# A nanobody against two helices of a TIGR00725 family protein

An asparagine stood in the middle of the site on the target, a TIGR00725 family protein, offering its amide from a helix that also displayed isoleucines and a phenylalanine. The starting nanobody lay across this helix, reaching the end of a second helix with CDR2 and a patch of charged loop residues with CDR3.

Target sequence: MKKYTIAVVGDAFVDPNSEKYELAEKLGKALIDNGYRIVCGGLGGVMEAVSKGAFQSEYKEKGDVIGILPGFDKSSNEYIDISFSTGLDVIRNTIVANSDAVIAIGGGAGTLSEMAFAWTFHRLVIAYRIDGWSGKLADSKIDGRIRYPDIPDDRVYAVDNEIDSINFLSKLLPKYCRVYDGIKQSTRNNQ

Starting nanobody: QVQLQESGGGLVQPGGSLRLSCAASGFTLSDYLLYWVRQAPEKGLEWVSTITAVRGITYYKDSVKGRFTVSRDNAKNTLYLQMNSLKPEDAAQYYCAKPGPALRFDEIELESRGQGTQVTVSS

Predicted starting complex, target first:
């Protein structure tokens, strides 16, 4: 049975007792509870918190948490079911961002890159209104391109919690199915 | 045509219980994420609880958690809100609803809802 795969991106270093960690942990559980699969960069901070939250779901199945690792070894947080050691370092962010949707919680330049790639790839982008790039881009358009003519409010959708996130996924994700077909010569000449 | 009809409200003393019902027609309840929302006089809509389409996962506003229980009966296409240990601050017009485009709790928009049912808690 096919599941939507949801990327969760954000700060690589987060105090486990912080609001940001708690938000990510709750999101991880809610995603698995509601039948989604999770992909992340496989490391610490938000990636670890969301992975840990996933393991709290009674509906969790093996293979529900996928880590796209930057290096050549299998070093990951302890809550990853399947990992890929890409050797791509920061370029592996493109793999993470090419999920069915991307949900951002805070984050720096790496998170910004994943949000921008997801936007370019016609993916649904959801962002928490919290400090970091997720908050800076929440409820905005990353650029002026029209990704979906039938969705006039297409934007980075702002959320504050996991329930808002599930609401947006449930309502919007089936509409975000247009396949990005790459850079075209005429498009590059006009941009 | 999508229709929702709430019932089961009334007057209750603090600490009392009520069970609200929401009968749906024109759509299958279990196919949709649904809200219970409420509106006190001179206030905006307030989210109370959610039940999701997949597996019927339930979520609650912190102030009602442990006291309210949302459930649904798929055979009757009916959503329920069991409210126990009612407090004066729970008094409001209660609606079951399909969420609209604004899916955040600080900007509630509804695609559809019924006429609501009044819950009054008085000492």
């Amino acid at each position: 049975m096919k599941k939507y795969t949801i990327a969760v991106v954000g700060d690589a270093f987060v105090d486990p007792n912080s609001e940001k960690y708690e938000l990510a942990e709750k999101l991880g559980k809610a995603l698995i509870d509601n039948g989604y699969r999770i992909v992340c960069g496989g490391l610490g901070g938000v990636m670890e918190a969301v992975s840990k939250g996933a393991f709290q779901s009674e509906y969790k199945e093996k293979g529900d948490v996928i880590g796209i690792l930057p290096g050549f070894d299998k070093s990951s947080n302890e809550y990853i079911d399947i990992s890929f050691s890409t050797g791509l370092d920061v370029i592996r962010n493109t793999i993470v961002a090419n999920s069915d949707a991307v949900i951002a919680i805070g984050g720096g330049a790496g998170t910004l890159s994943e949000m921008a790639f997801a936007w370019t790839f016609h993916r649904l982008v959801i962002a928490y209104r919290i400090d970091g790039w997720s908050g800076k881009l929440a409820d905005s358009k990353i650029d002026g391109r029209i990704r979906y003519p039938d969705i006039p409010d297409d934007r980075v959708y702002a959320v504050d919690n996991e329930i808002d996130s599930i609401n947006f996924l449930s309502k919007l994700l089936p509409k975000y199915c247009r396949v990005y077909d790459g850079i075209k010569q005429s498009t590059r000449n006009n941009q | 045509q999508v229709q929702l009809q709430e019932s089961g409200g009334g007057l209750v003393q603090p600490g009392g219980s009520l069970r609200l019902s929401c009968a749906a027609s024109g759509f299958t309840l279990s196919d949709y994420l649904l809200y219970w929302v409420r509106q006190a006089p001179e206030k905006g809509l307030e989210w109370v609880s959610t039940i999701t389409a997949v597996r019927g996962i339930t979520y609650y506003k912190d102030s009602v958690k442990g006291r309210f229980t949302v459930s649904r009966d798929n055979a009757k296409n009916t959503l329920y809100l069991q409210m126990n240990s009612l407090k004066p601050e729970d008094a409001a017009q209660y609606y079951c609803a399909k969420p609209g485009p604004a899916l955040r709790f600080d900007e509630i928009e509804l695609e559809s809802r019924g006429q609501g049912t009044q819950v009054t808690v008085s000492s």

All structures here were predicted, and every verdict on binding was computed from their interfaces rather than measured. Residues are numbered sequentially along each chain, not by an antibody scheme. Each candidate was made from the current lead, initially the starting nanobody, and compared with it.

## CDR1, CDR2 and the helical face

The first candidate carried L33F/R55H/F105I. Binder L33 had rested on target I166 and N167, and binder F105 on target N161 and I163. Binder R55 had hydrogen-bonded to the backbone of target I32 and D33 and lain against target Y59, with the like charge of target K3 nearby.

The combination underperformed the lead in silico by a wide margin. F33 now touched target I166 and S170, H55 kept only target Y59, and I105 made a backbone hydrogen bond to target D164. Packing also disappeared between binder Y35 and target N167, and between binder T52 and I57 and target N34. The grip on both helices seemed to have loosened, though no single substitution could be blamed.

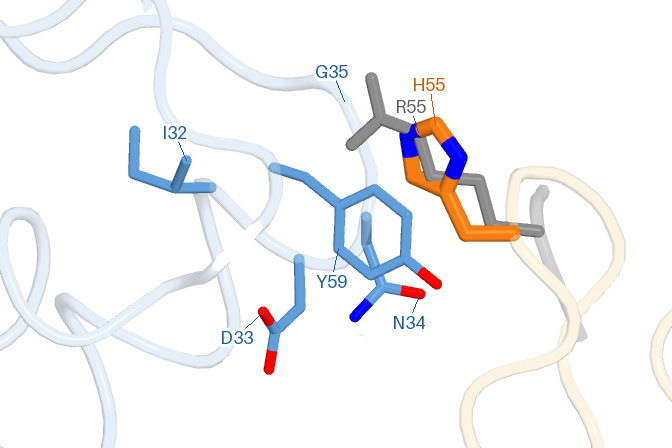
R55H beside target I32, D33, N34 and Y59, with the old side chain in gray, the new one in orange and target residues in blue. Each close-up shows one of several predicted models, with close polar atoms joined by dashes; the text goes by what most predictions agree on, which may be fewer bonds.

V54K replaced a CDR2 valine that had leaned on target N34. This candidate underperformed in silico. The lysine found no stable partner, and although binder P99 gained contact with target N167, binder Y35 and L103 lost their hydrogen bonds to that residue. A compact side chain probably fitted beside N34 better than a long, charged one, and the disturbance appeared to spread to the other helix.

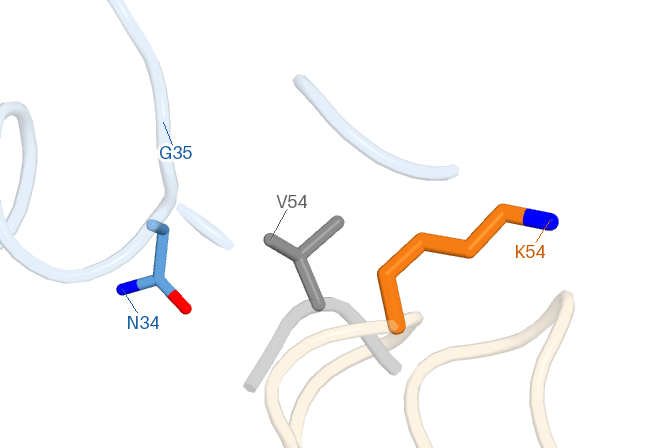
V54K with target N34 and G35.

In V54T/R55Y/E111D, the valine on target N34 and the arginine on the target's I32 and D33 backbone changed together with binder E111, which had formed a salt bridge with target K171. The result was severe underperformance in silico. The nanobody could not be placed reliably, so there were no new contacts to read. Arginine suits the free carbonyls at the end of a helix, and losing it was one plausible cause.

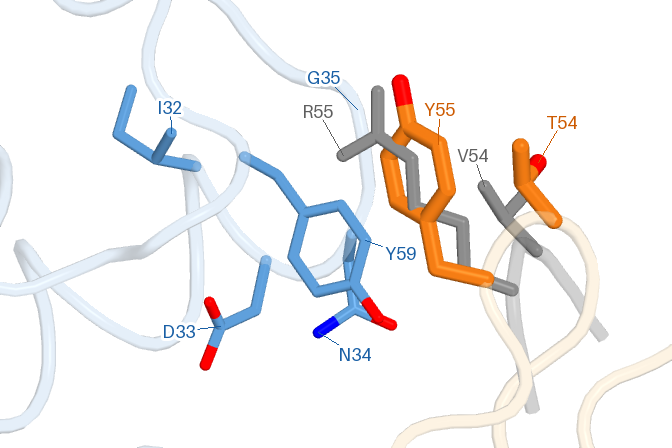
R55Y and V54T near target I32, D33, N34 and Y59.

L33P put proline in place of the CDR1 leucine that had covered target I166 and N167. It, too, fell far short of the current lead in silico, leaving no trustworthy model of the complex. Proline restricts the backbone and lacks an amide hydrogen, so it may have distorted CDR1 as well as removing the leucine's packing.

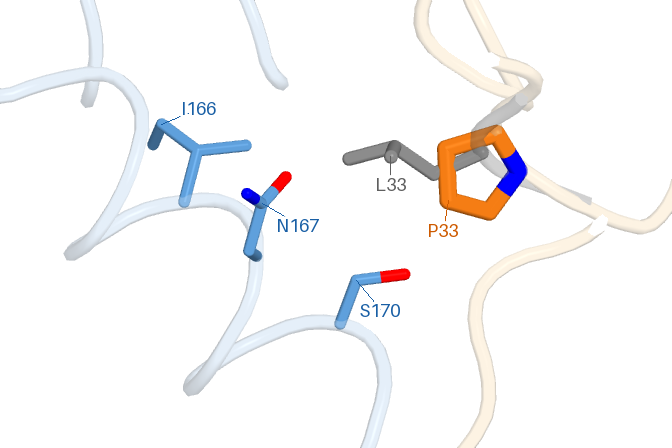
L33P laid onto the earlier design's pose, with target I166, N167 and S170.

R55H/I57V/R104T touched both sides of the site. Alongside R55, binder I57 had nestled against target D33, N34 and Y59. Binder R104 had formed a salt bridge with target D139, hydrogen-bonded to the backbone of A158 and lain against R129, A158, D164 and F168, despite the nearby positive charges of target R129 and R155.

In silico, this candidate underperformed heavily, and its position on the target was uncertain. Shortening side chains at both ends of the interface may have removed too much support at once.

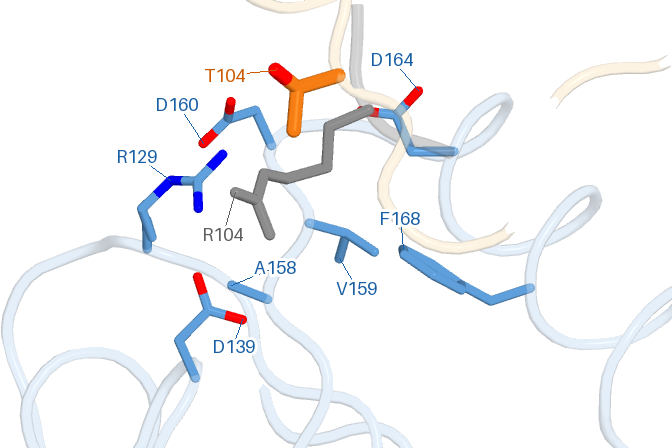
R104T among target R129, D139, A158, D164 and F168.

Y35P/T52S/Y59F altered the partners of the target's asparagines. Binder Y35 had hydrogen-bonded to target N167, while binder T52 and Y59 did the same with target N34, and that Y59 also touched target I163. The candidate underperformed badly in silico and gave no dependable binding mode. Phenylalanine lacks the hydroxyl that could engage N34, and proline could have strained the fold, but these effects were not separated. The starting nanobody remained the lead.

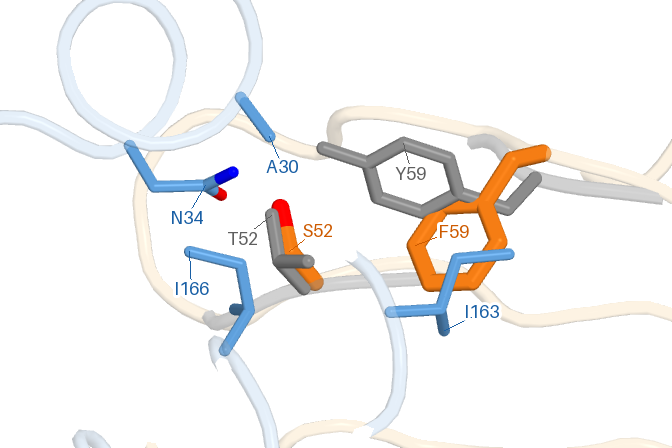
Y59F and T52S laid onto the earlier design's pose, with target A30, N34, I163 and I166.

## CDR3 and the charged patch

D106S changed a binder aspartate that had formed a salt bridge with target R129 while sitting close to the negative charge of target D160. This candidate outperformed the starting nanobody in silico and became the current lead.

The serine hydrogen-bonded to R129, so it probably relieved repulsion from D160 while preserving a polar link. The rest of the interface adjusted as well. Binder Y32 met target K171, binder R55 met target N34, binder L33 traded target I166 for I163, and binder Y35 let go of target N167.

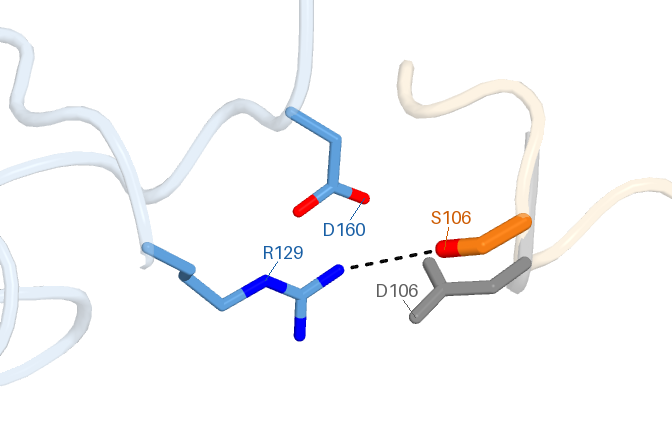
D106S with target R129 and D160.

On that background came L103S/F105I/E107R. Binder L103 had lain against target N167, F168 and K171, with a backbone hydrogen bond to N167. In this lead, binder F105 made only a backbone hydrogen bond to target D164, and binder E107 had no consistent partner. The candidate outperformed the lead in silico by a large margin, and all three substitutions were carried forward with D106S.

S103 and I105 kept the backbone bonds, and I105 added packing against target N161 and I163. Binder L33 returned from target I163 to I166, binder W47 regained I163, and binder R55 moved its packing from target N34 to target Y59, while binder Y32 left target K171. Smaller side chains may have let CDR3 settle better on the helix. R107 made no lasting contact, though reversing that charge might have suited the acidic surface nearby. The credit belonged to the set as a whole.

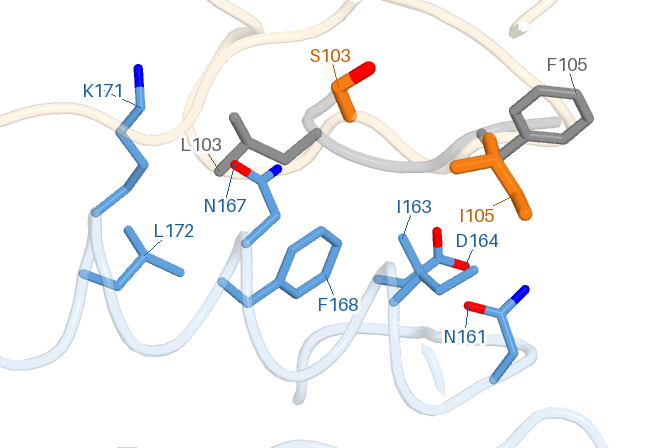
L103S and F105I along target N161, I163, D164, N167, F168 and K171.

R104I exchanged a binder arginine that by now formed salt bridges with target D139 and D160 and touched V159 and D164, still close to target R129. The candidate performed about level with the lead in silico and was not adopted. The isoleucine rested on target D164 and F168. Nonpolar contact and relief from R129's charge may have offset the lost salt bridges.

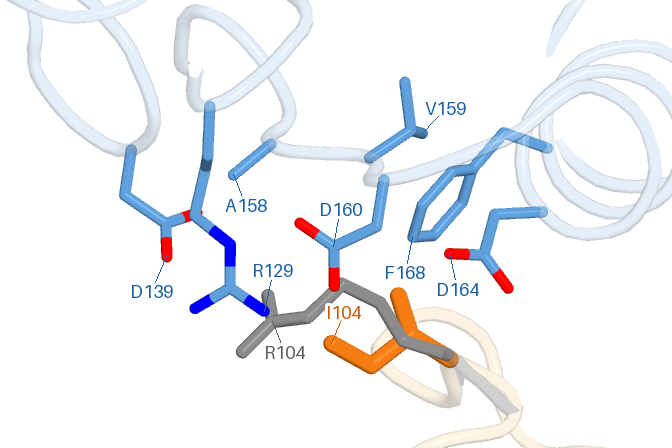
R104I amid target R129, D139, D160, D164 and F168.

## The D33 helix end and the N167 helix

R55L changed only the binder arginine that had bonded to the backbone of target I32 and D33 and leaned on target Y59. It underperformed sharply in silico. The nanobody adopted a different pose, in which L55 touched target N34 and I166 and made a backbone hydrogen bond to N34. A leucine side chain cannot donate hydrogen bonds, which suggested that the arginine's hold on the helix end had helped set the binder's orientation.

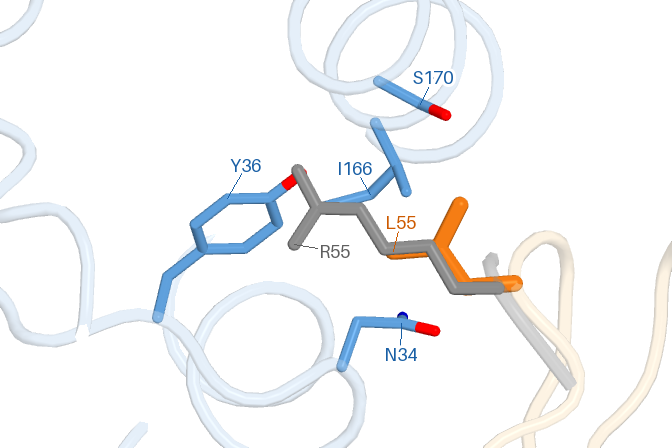
R55L with the old binder laid onto the new pose, showing target N34, Y36, I166 and S170.

Next came I57R/G100L/S103D. Binder I57 had sat against target D33, N34 and Y59, while binder G100 and S103 had each made a backbone hydrogen bond to target N167. This candidate greatly underperformed in silico, with no convincing placement on the target. Extra bulk or charge around N167 could have disrupted the backbone's approach, or the new arginine could have crowded CDR2.

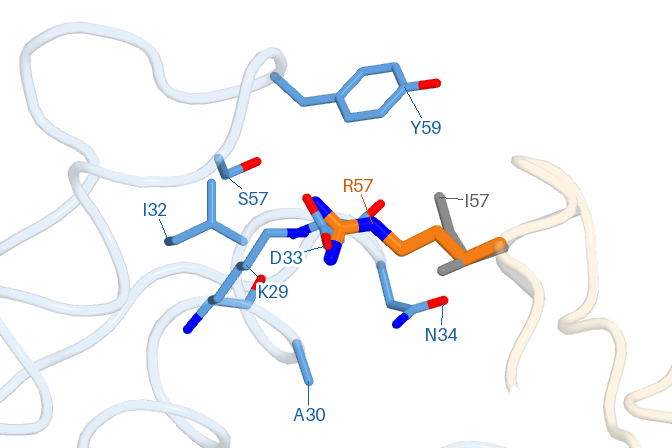
I57R laid onto the earlier design's pose, near target D33, N34 and Y59.

R55I/Y59K/I105Y replaced the arginine at the helix end, the binder tyrosine spanning target N34 and I163, and the isoleucine contacting target N161, I163 and D164. Underperformance in silico was again large, and the arrangement of the complex was unresolved. The loss of R55 echoed R55L, although disturbing the cover over I163 could also have contributed.

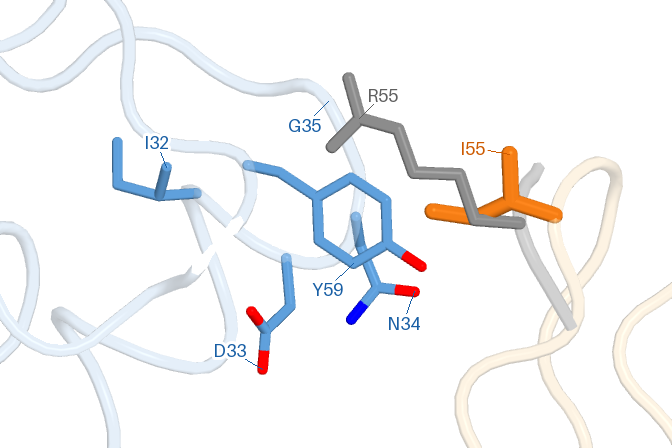
R55I laid onto the earlier design's pose, beside target I32, D33 and Y59.

L33N/R55H/A102G changed that arginine again, along with binder L33, which had rested on target I166 and N167, and binder A102, which had only grazed target R155 and F168. The candidate roughly matched the current lead in silico, and the lead was retained.

H55 hydrogen-bonded to the backbone of target D33 and kept its contact with target Y59. N33 just brushed target I166 and S170, as G102 did target F168. Binder T50, I57 and R104 lost their packing on target I163, N34 and V159, respectively. Histidine apparently supplied part of the arginine's function here. Its poor showings earlier may therefore have reflected the accompanying substitutions or the older CDR3.

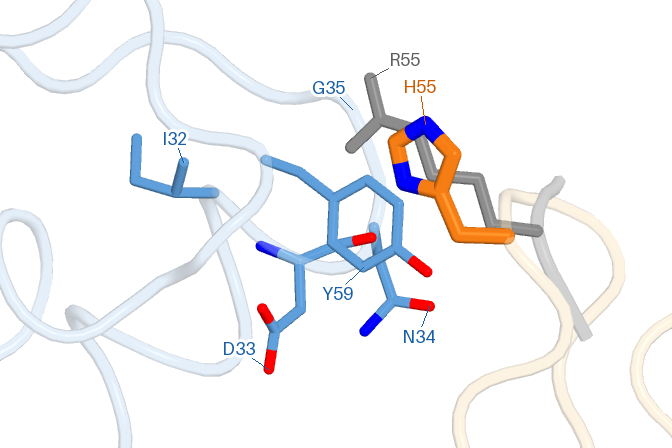
R55H with target I32, D33, N34 and Y59.

I57N/P99F/A102Y altered binder I57, on target D33, N34 and Y59, together with the lightly engaged A102 and binder P99, which had touched target N167 and made a backbone hydrogen bond to target K171. It underperformed by a wide margin in silico, and no reliable complex emerged. Aromatic rings may have been too large for this stretch of CDR3, while asparagine offered less nonpolar surface in CDR2.

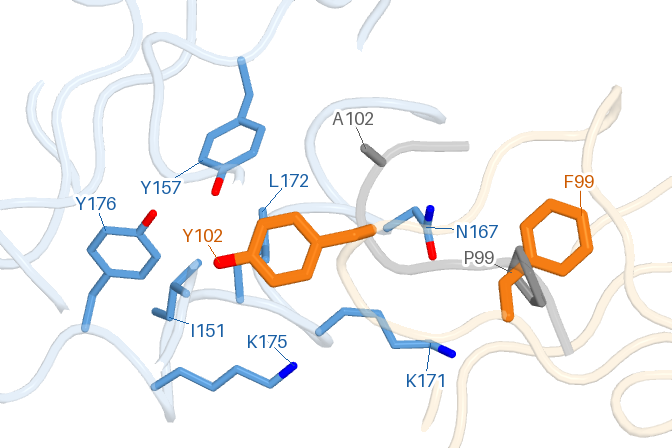
P99F and A102Y laid onto the earlier design's pose, with target Y157, N167, K171 and L172.

E111D shortened the binder glutamate that had paired with target K171. Performance in silico was essentially unchanged, and the lead kept its glutamate. The aspartate made no persistent contact, so the salt bridge seemed dispensable. That pointed toward the CDR2 substitutions as the trouble in V54T/R55Y/E111D, although the background had differed.

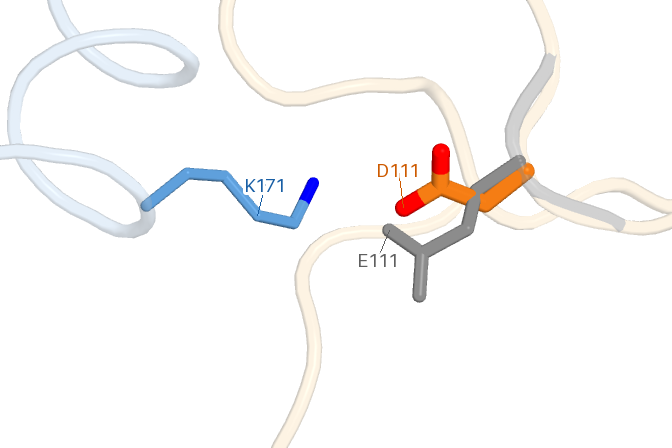
E111D beside target K171.

## The interface as a whole

The best design was the starting nanobody with L103S/F105I/D106S/E107R. It far outperformed the start in silico, and its interface was predicted with confidence.

Final nanobody: QVQLQESGGGLVQPGGSLRLSCAASGFTLSDYLLYWVRQAPEKGLEWVSTITAVRGITYYKDSVKGRFTVSRDNAKNTLYLQMNSLKPEDAAQYYCAKPGPASRISRIELESRGQGTQVTVSS

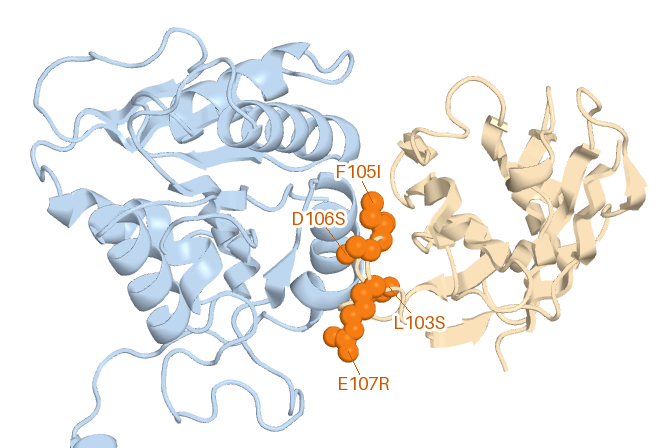
The final complex, with the target in pale blue, the binder in pale orange and side chains that differ from the start as orange spheres.

Along the target's N167 helix, the predictions favored a close approach by the CDR3 backbone, with binder G100 and S103 bonding to target N167, P99 to target K171 and I105 to target D164. Nonpolar surfaces flanked these bonds, as binder W47, T50, Y59 and I105 gathered around target I163 and binder L33 covered target I166. At the charged patch, a small, neutral, polar side chain was preferred to aspartate at binder position 106, where serine ended up bonding to target D160.

At the other helix, the predictions favored hydroxyl-bearing binder T52 and Y59 against target N34, with compact nonpolar residues at binder positions 54 and 57. Position 55 called for a side chain able to hydrogen-bond to the target backbone, either arginine or, in one combination, histidine. The salt bridges of binder R104 and E111 could each be given up with little computed change. The clearest things to avoid in the binder were proline at 33, lysine at 54 and leucine at 55. Bulky residues at 99, 100 and 102 also looked unfavorable, though they were seen only alongside other substitutions.